Interviewer: The target is an immunoglobulin V-set domain-containing protein from Neognathae.

Target sequence: MRPSNLLQLSQKSQSFLTFLSPGPKASGIVEQAPLYVNPQQGQSVNITCALKTPHEDEGIYLLKTHVQPEQVLYVSSQNASTVSPAFANRLEYSKEGKKIVITLHNLWRNDSDVYVCAGVVKNSSFLSASRSGTMMLIKGILLLVQS

Starting minibinder: MSEKREKIREEAMIIFLKLAQKVQAEIYPKVMKTEDPEEIEKYFKLYERKMEEVLETLAEIVERREKELEEEEE

Computed backbone of the complex, before any changes:
Amino acid sequence: MRPSNLLQLSQKSQSFLTFLSPGPKASGIVEQAPLYVNPQQGQSVNITCALKTPHEDEGIYLLKTHVQPEQVLYVSSQNASTVSPAFANRLEYSKEGKKIVITLHNLWRNDSDVYVCAGVVKNSSFLSASRSGTMMLIKGILLLVQS
Amino acid sequence: MSEKREKIREEAMIIFLKLAQKVQAEIYPKVMKTEDPEEIEKYFKLYERKMEEVLETLAEIVERREKELEEEEE
Repeated sequence: MRPSNLLQLSQKSQSFLTFLSPGPKASGIVEQAPLYVNPQQGQSVNITCALKTPHEDEGIYLLKTHVQPEQVLYVSSQNASTVSPAFANRLEYSKEGKKIVITLHNLWRNDSDVYVCAGVVKNSSFLSASRSGTMMLIKGILLLVQS
Repeated sequence: MSEKREKIREEAMIIFLKLAQKVQAEIYPKVMKTEDPEEIEKYFKLYERKMEEVLETLAEIVERREKELEEEEE
């Protein structure tokens, strides 16, 4: 399946699938940092994702998971990438092996969401995903009294 | 086999997004309503616990689906 079709499949298929502790119960774990960021509008944020699996990966995703789940970025192990139109011209990344640093620029309040890294292991049914994610809250809008 | 594996991965991503969204819907508003660092840390710990439960549930589903595929080959 190509990354660009992921959201459409979520709306058409109601099948249960697997998320992976690997079968085994041995886990490939995705480490992700930071856990929480509170940038002001217009600022940039770095999200670091690392796949902690001994197996070869096929690629790394960054996903929005709260307001409207969708793929933000996919980078294959061969360095082919797909960026969501919402982040076109506002996203950079640097991938080295199983580690990727993703920079989101010029943030605004509609970017507030929970961002989750996930990785795909080659020749496996399993995905590894961050248990923590990065919770992003964009502040600096003074529509109400500041705390 | 690799085609079935890809289908399982696609469905797993869909289920993960749905389950994660439910956890986020519970936790994110609570984090947004507070500026107390101790309450924020409490909600992150709760979030991680709930996401661990999501992952455990999905692992059980995987094992069942993989077993079903193996039985179909026999």

The structures and binding effects discussed here, however plausible, are computed rather than measured.

What happens in the first mutant, F44L with E52F?

Designer: The pair is predicted to impair binding. In the binder's second helix, F44 rests against target L35, Y36 and M135, while E52 forms a salt bridge with target R131. Phenylalanine cannot keep that bridge, but the mutant's pose is uncertain and neither swap can be singled out.

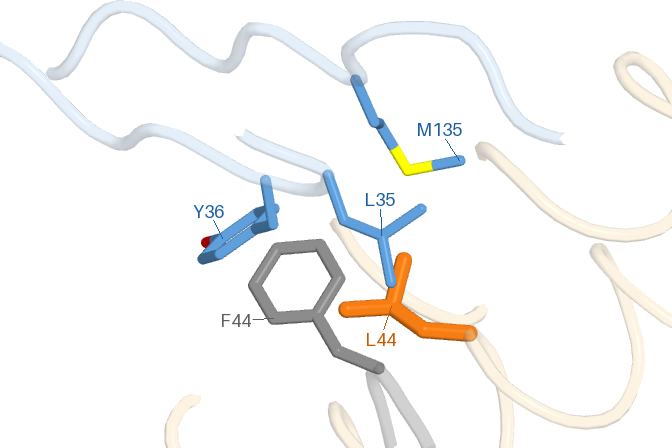
F44L beside target L35, Y36 and M135, with the old side chain gray, the new one orange and target residues blue. Throughout, dashed lines are the polar contacts of just the one model drawn; only those that persist from model to model count as bonds in the text.

Interviewer: What about R5E, in the first helix?

Designer: Predicted affinity decreases. R5 lies along the target's N123–S125 loop and hydrogen-bonds to the N123 backbone. The mutant has no reliable placement, but a negative charge may be unwelcome there.

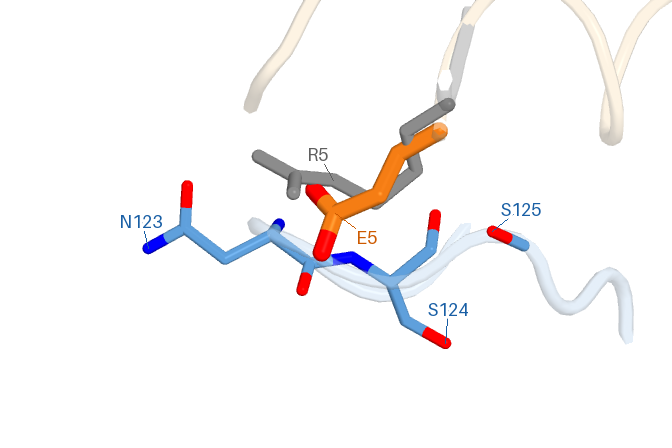
R5E laid onto the earlier pose, near target N123, S124 and S125.

Interviewer: And E11M with Q24L?

Designer: They are strongly disfavored by the calculation, and no dependable pose emerges. Binder E11 has no steady target contact, whereas Q24, in the first helix, hydrogen-bonds to target T65 and touches H66 and V114. Branched leucine may fit poorly there, though E11M could contribute.

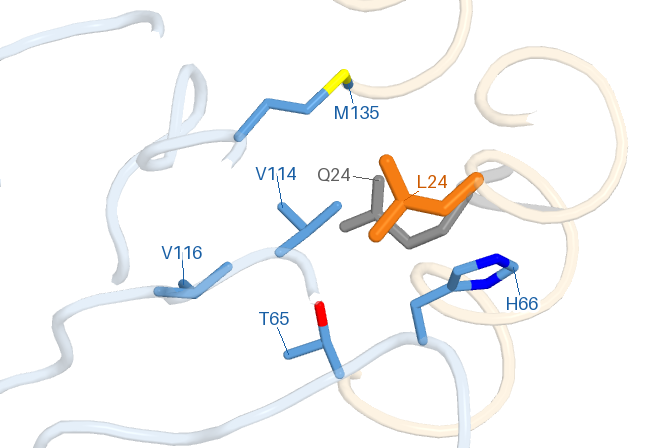
Q24L laid onto the earlier pose, near target T65, H66 and V114.

Interviewer: How does R9P fare?

Designer: Predicted affinity decreases sharply, leaving the pose in doubt. R9 makes a salt bridge with target E58, hydrogen-bonds to the V121 and S124 backbones, and touches V120 and S125. Proline can make none of those bonds and probably distorts the first helix too.

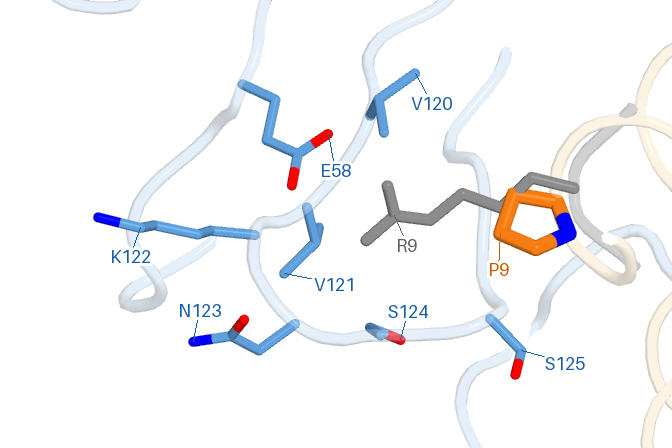
R9P laid onto the earlier pose, near target E58, V121 and S124.

Interviewer: What does A12L do?

Designer: The modelled interface deteriorates. This first-helix alanine only grazes target L127. Leucine may need more room than is available, although the mutant's placement is too uncertain to show it.

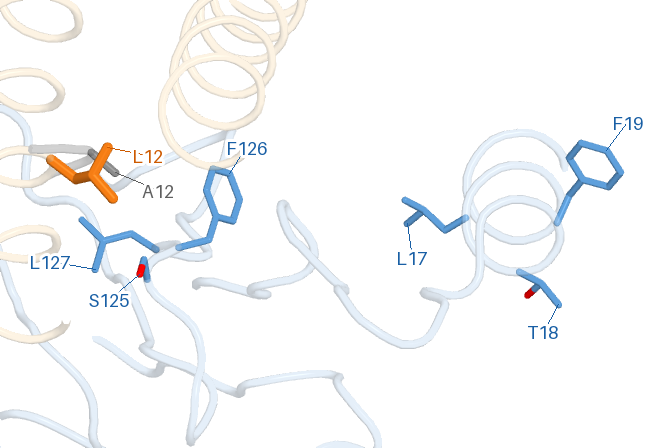
A12L near target S125, F126 and L127.

Interviewer: How about E48F with I61V, both in the second helix?

Designer: They are predicted to impair binding severely, with no trustworthy pose. E48 brushes target R131 and S132, and I61 has no steady target contact. An aromatic ring may suit that polar loop poorly, or the smaller valine may loosen the binder's fold.

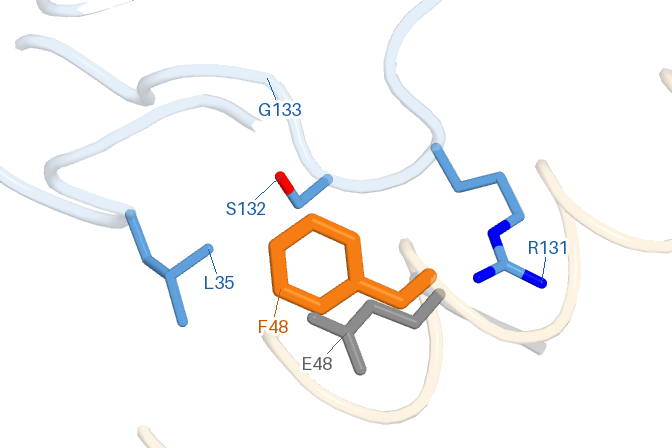
E48F laid onto the earlier pose, near target R131 and S132.

Interviewer: What comes of R5L with F44L?

Designer: Predicted affinity increases, and this mutant replaces the starting design as the template, the running best. L5 still lies along target N123–S125 without arginine's hydrogen bond, and L44 keeps Y36 and M135 but leaves L35. The pose shifts, letting binder Q24 and Y28 hydrogen-bond to the backbones of target H66 and D113, respectively. Nonpolar contact apparently suffices at position 5, though the credit belongs to the pair.

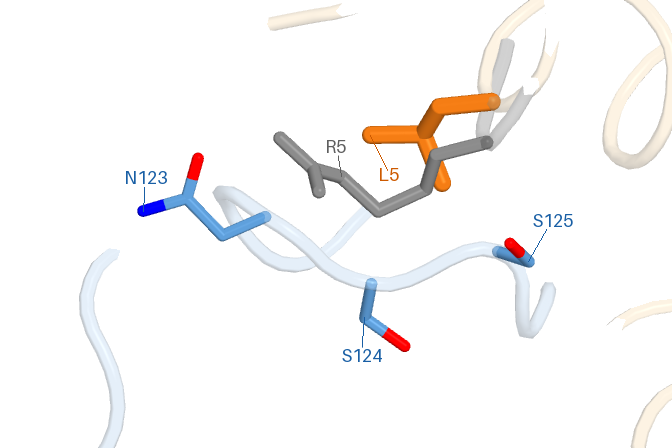
R5L beside target N123, S124 and S125.

Interviewer: And Q21V on that template?

Designer: The modelled interface deteriorates badly, and the pose becomes unreliable. From the first helix, Q21 hydrogen-bonds to the backbone of target H66 and V67 and touches P69. Valine is short, nonpolar and poor at forming helices, any of which could matter.

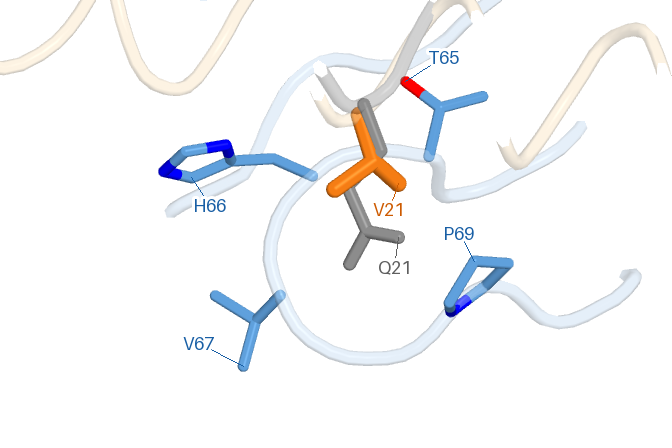
Q21V laid onto the earlier pose, near target H66, V67 and P69.

Interviewer: What about V62Q, late in the second helix?

Designer: It is favored by the calculation and joins the template. Valine leans on target S125 and F126. Glutamine keeps the F126 contact and adds a hydrogen bond to the S125 backbone, a likely source of the gain. Binder E63 also reaches F126, while A59 leaves it and L5 leaves target S124.

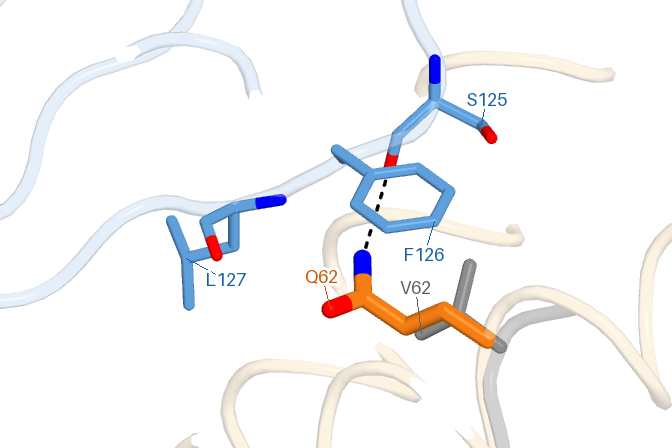
V62Q beside target S125 and F126, with the old binder laid onto the new pose.

Interviewer: What happens with Q21E and L58K?

Designer: Predicted affinity decreases. Glutamate cannot donate Q21's hydrogen bond to the target H66 backbone, and it has no steady contact. In the second helix, L58 skims target L127, whereas lysine skims P22. The binder shifts, and its L5 and I8 lose target S125. Either swap could be responsible.

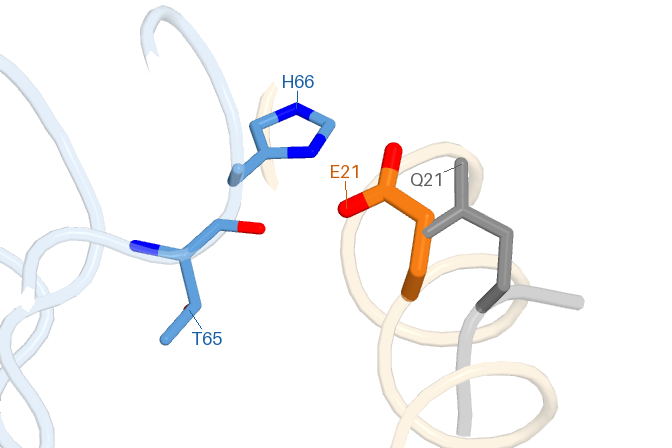
Q21E near target T65 and H66, with the old binder laid onto the new pose.

Interviewer: And L5V?

Designer: Predicted affinity is essentially unchanged, so the template keeps leucine. Valine holds on to target S125 but no longer reaches N123, suggesting that contact matters little.

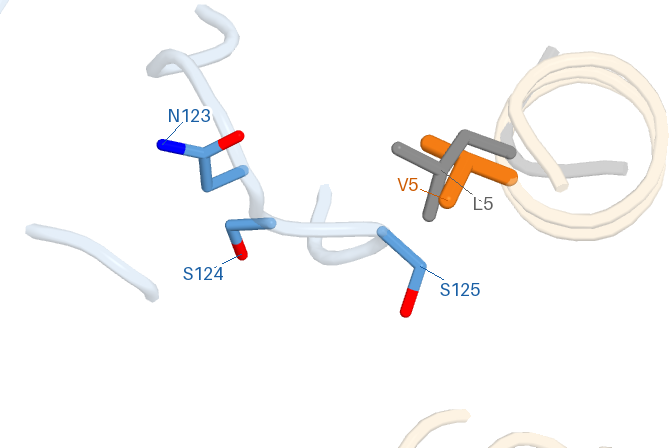
L5V beside target N123, S124 and S125.

Interviewer: How do L58M and E66D fare?

Designer: The calculation disfavors them. The faint contact at 58 moves from target L127 to F126. Further along the helix, E66 brushes target S125 and F126, while the shorter aspartate brushes only S125. Binder E63 loses F126 too, so a looser hold on this loop may be the cost.

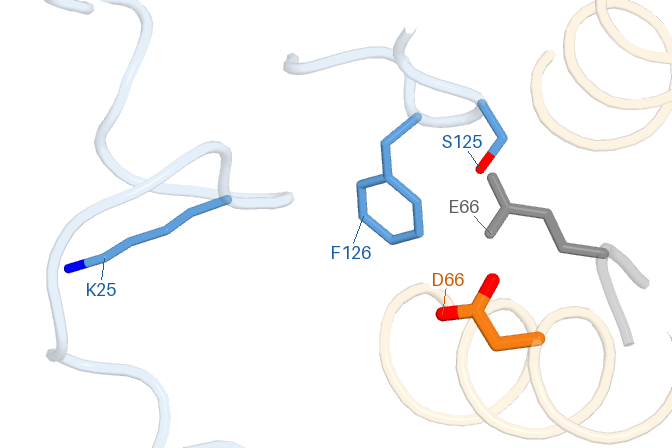
E66D near target K25, S125 and F126.

Interviewer: What about I40V, early in the second helix?

Designer: It is predicted to impair binding. Both side chains touch target Y36, and although the pose shifts, the contacts don't explain the loss.

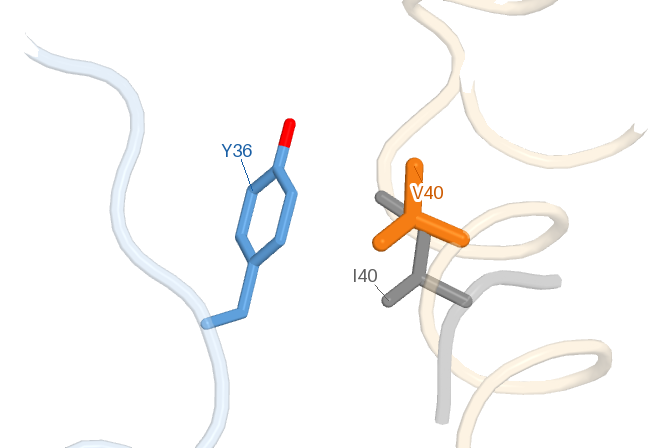
I40V beside target Y36.

Interviewer: And E60Y with Q62F?

Designer: The modelled interface deteriorates. Neither residue at 60 engages the target steadily. F62 still meets target F126 but cannot hydrogen-bond to the S125 backbone, a plausible cause. As the pose shifts, binder E48 loses target S132 and E63 loses F126.

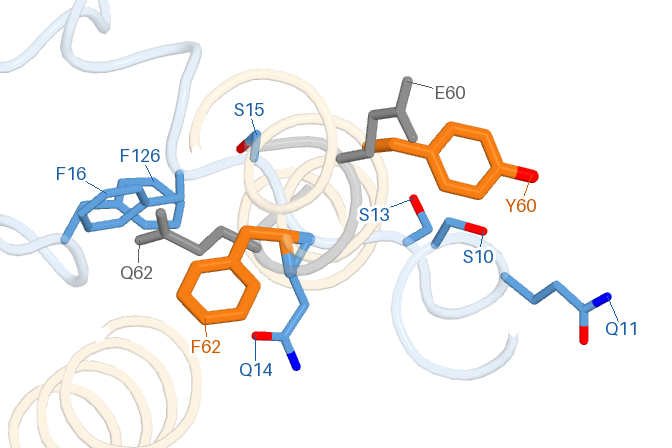
Q62F and E60Y with target residues including F16 and F126, the old binder laid onto the new pose.

Interviewer: What do E56T and Q62I do?

Designer: Predicted affinity decreases. Position 56 makes no steady target contact either way, and I62 touches target F126 without the S125 bond. In the shifted pose, binder Y47 gains a hydrogen bond to the target S132 backbone, but L55 loses target A129 and E63 loses F126. Despite the accompanying swaps, the results at 62 suggest that nonpolar contact alone falls short of glutamine.

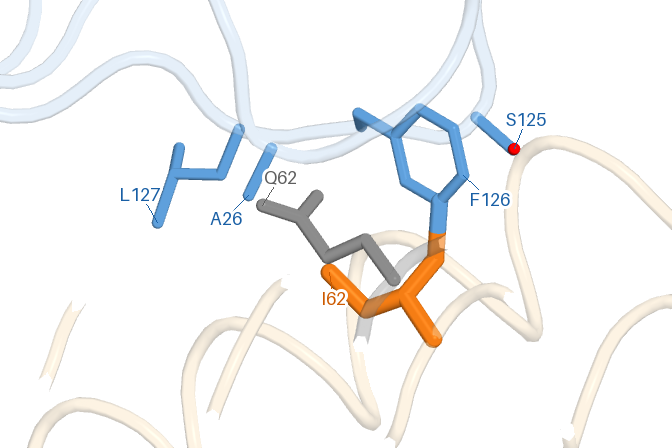
Q62I beside target S125, F126 and L127.

Interviewer: How does Q21R fare?

Designer: It is predicted to improve binding and enters the template. Yet arginine only grazes target H66, giving up glutamine's backbone hydrogen bond. Binder L5 regains target S124, and Y28 gains V67 while losing its bond to the M136 backbone. These contacts offer no clear explanation, though a long hydrogen-bond donor may suit the loop better than valine or glutamate.

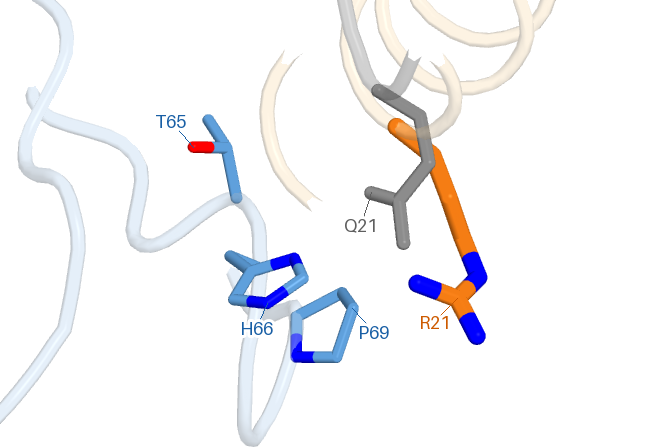
Q21R near target T65, H66 and P69.

Interviewer: What about Q24A with L55I?

Designer: The modelled interface improves, and both swaps are carried forward. A24 gives up the hydrogen bond to target T65 but still touches H66 and V114. In the second helix, I55 meets target A129 and R131 as leucine did. The pose shifts: binder F16 gains target L63 and L127, and L17 trades T65 for L63, while Y28 loses V67 and L137. Alanine may let the helix settle closer, though neither swap appears alone.

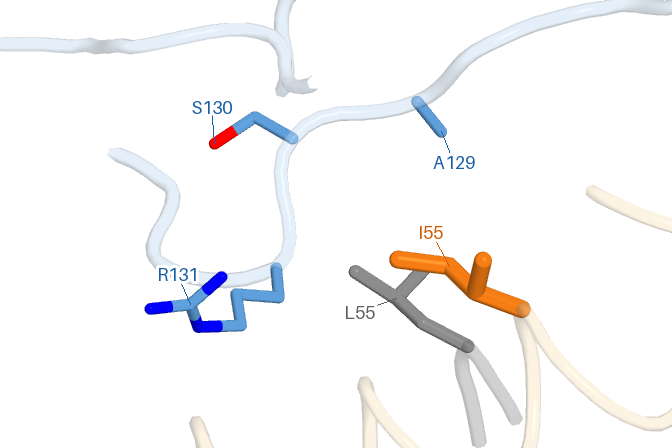
L55I beside target A129, S130 and R131.

Interviewer: And S2K with E48M?

Designer: Predicted affinity stays about level, so the template stands. Position 2, at the binder's start, has no steady target contact either way. M48 exchanges glutamate's salt bridge with target R131 for contact with S132, while binder I27 gains target M135 and E66 loses S125. That bridge seems replaceable.

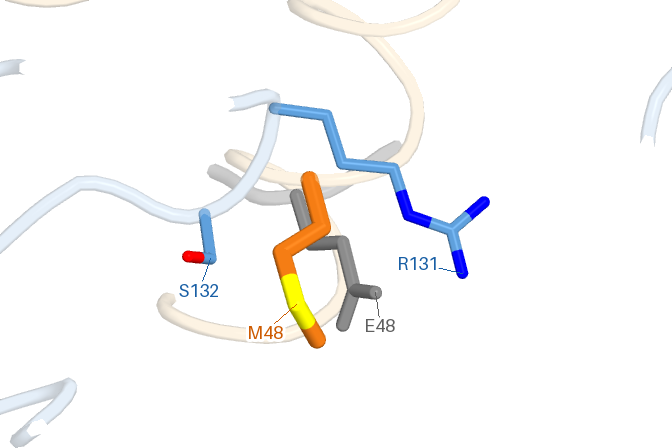
E48M beside target R131 and S132.

Interviewer: Which design is best overall?

Designer: The template carrying R5L, Q21R, Q24A, F44L, L55I and V62Q. Its predicted binding is far better than the starting design's, and its interface is modelled with confidence.

Final sequence: MSEKLEKIREEAMIIFLKLARKVAAEIYPKVMKTEDPEEIEKYLKLYERKMEEVIETLAEIQERREKELEEEEE

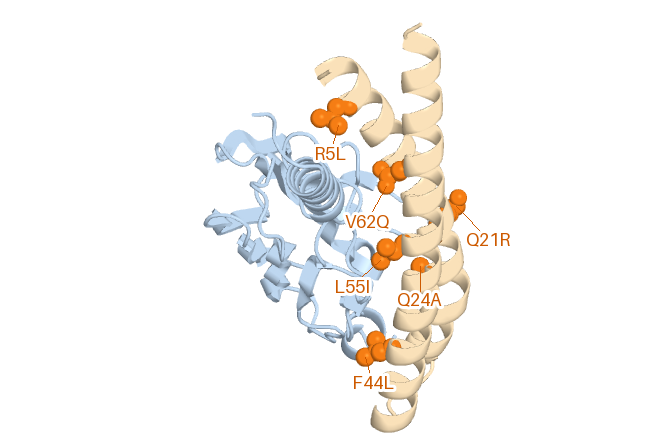
The final complex, with the target pale blue, the binder pale orange and side chains that differ from the start as orange spheres.

Interviewer: So what does this target want from a binder?

Designer: The predictions favor a nonpolar center with well-placed polar groups around it. In the final model, binder M13, F16 and L17 cover a patch formed by target Y61, L63, P69, V116 and L127. Binder Y28, V31, I40, L44 and Y47 gather around target Y36, V114 and M135, with Y28 also hydrogen-bonding to the D113 and M136 backbones.

Among the polar positions, the calculation favors arginine at 9 for target E58 and glutamine at 62 for the S125 backbone. It also favors arginine at 21, which in the final model bonds to the target V67 backbone. Binder E48 and E52 pair with target R131, though methionine seems tolerated at 48. Leucine or valine suits position 5, and alanine appears to suit 12 and 24.

The predictions argue against proline at 9, glutamate at 5, leucine at 12, and valine at 21 or 40. Less certainly, since these come with other swaps, they discourage glutamate at 21, leucine at 24, phenylalanine at 48 or 52, lysine or methionine at 58, aspartate at 66, and phenylalanine or isoleucine at 62.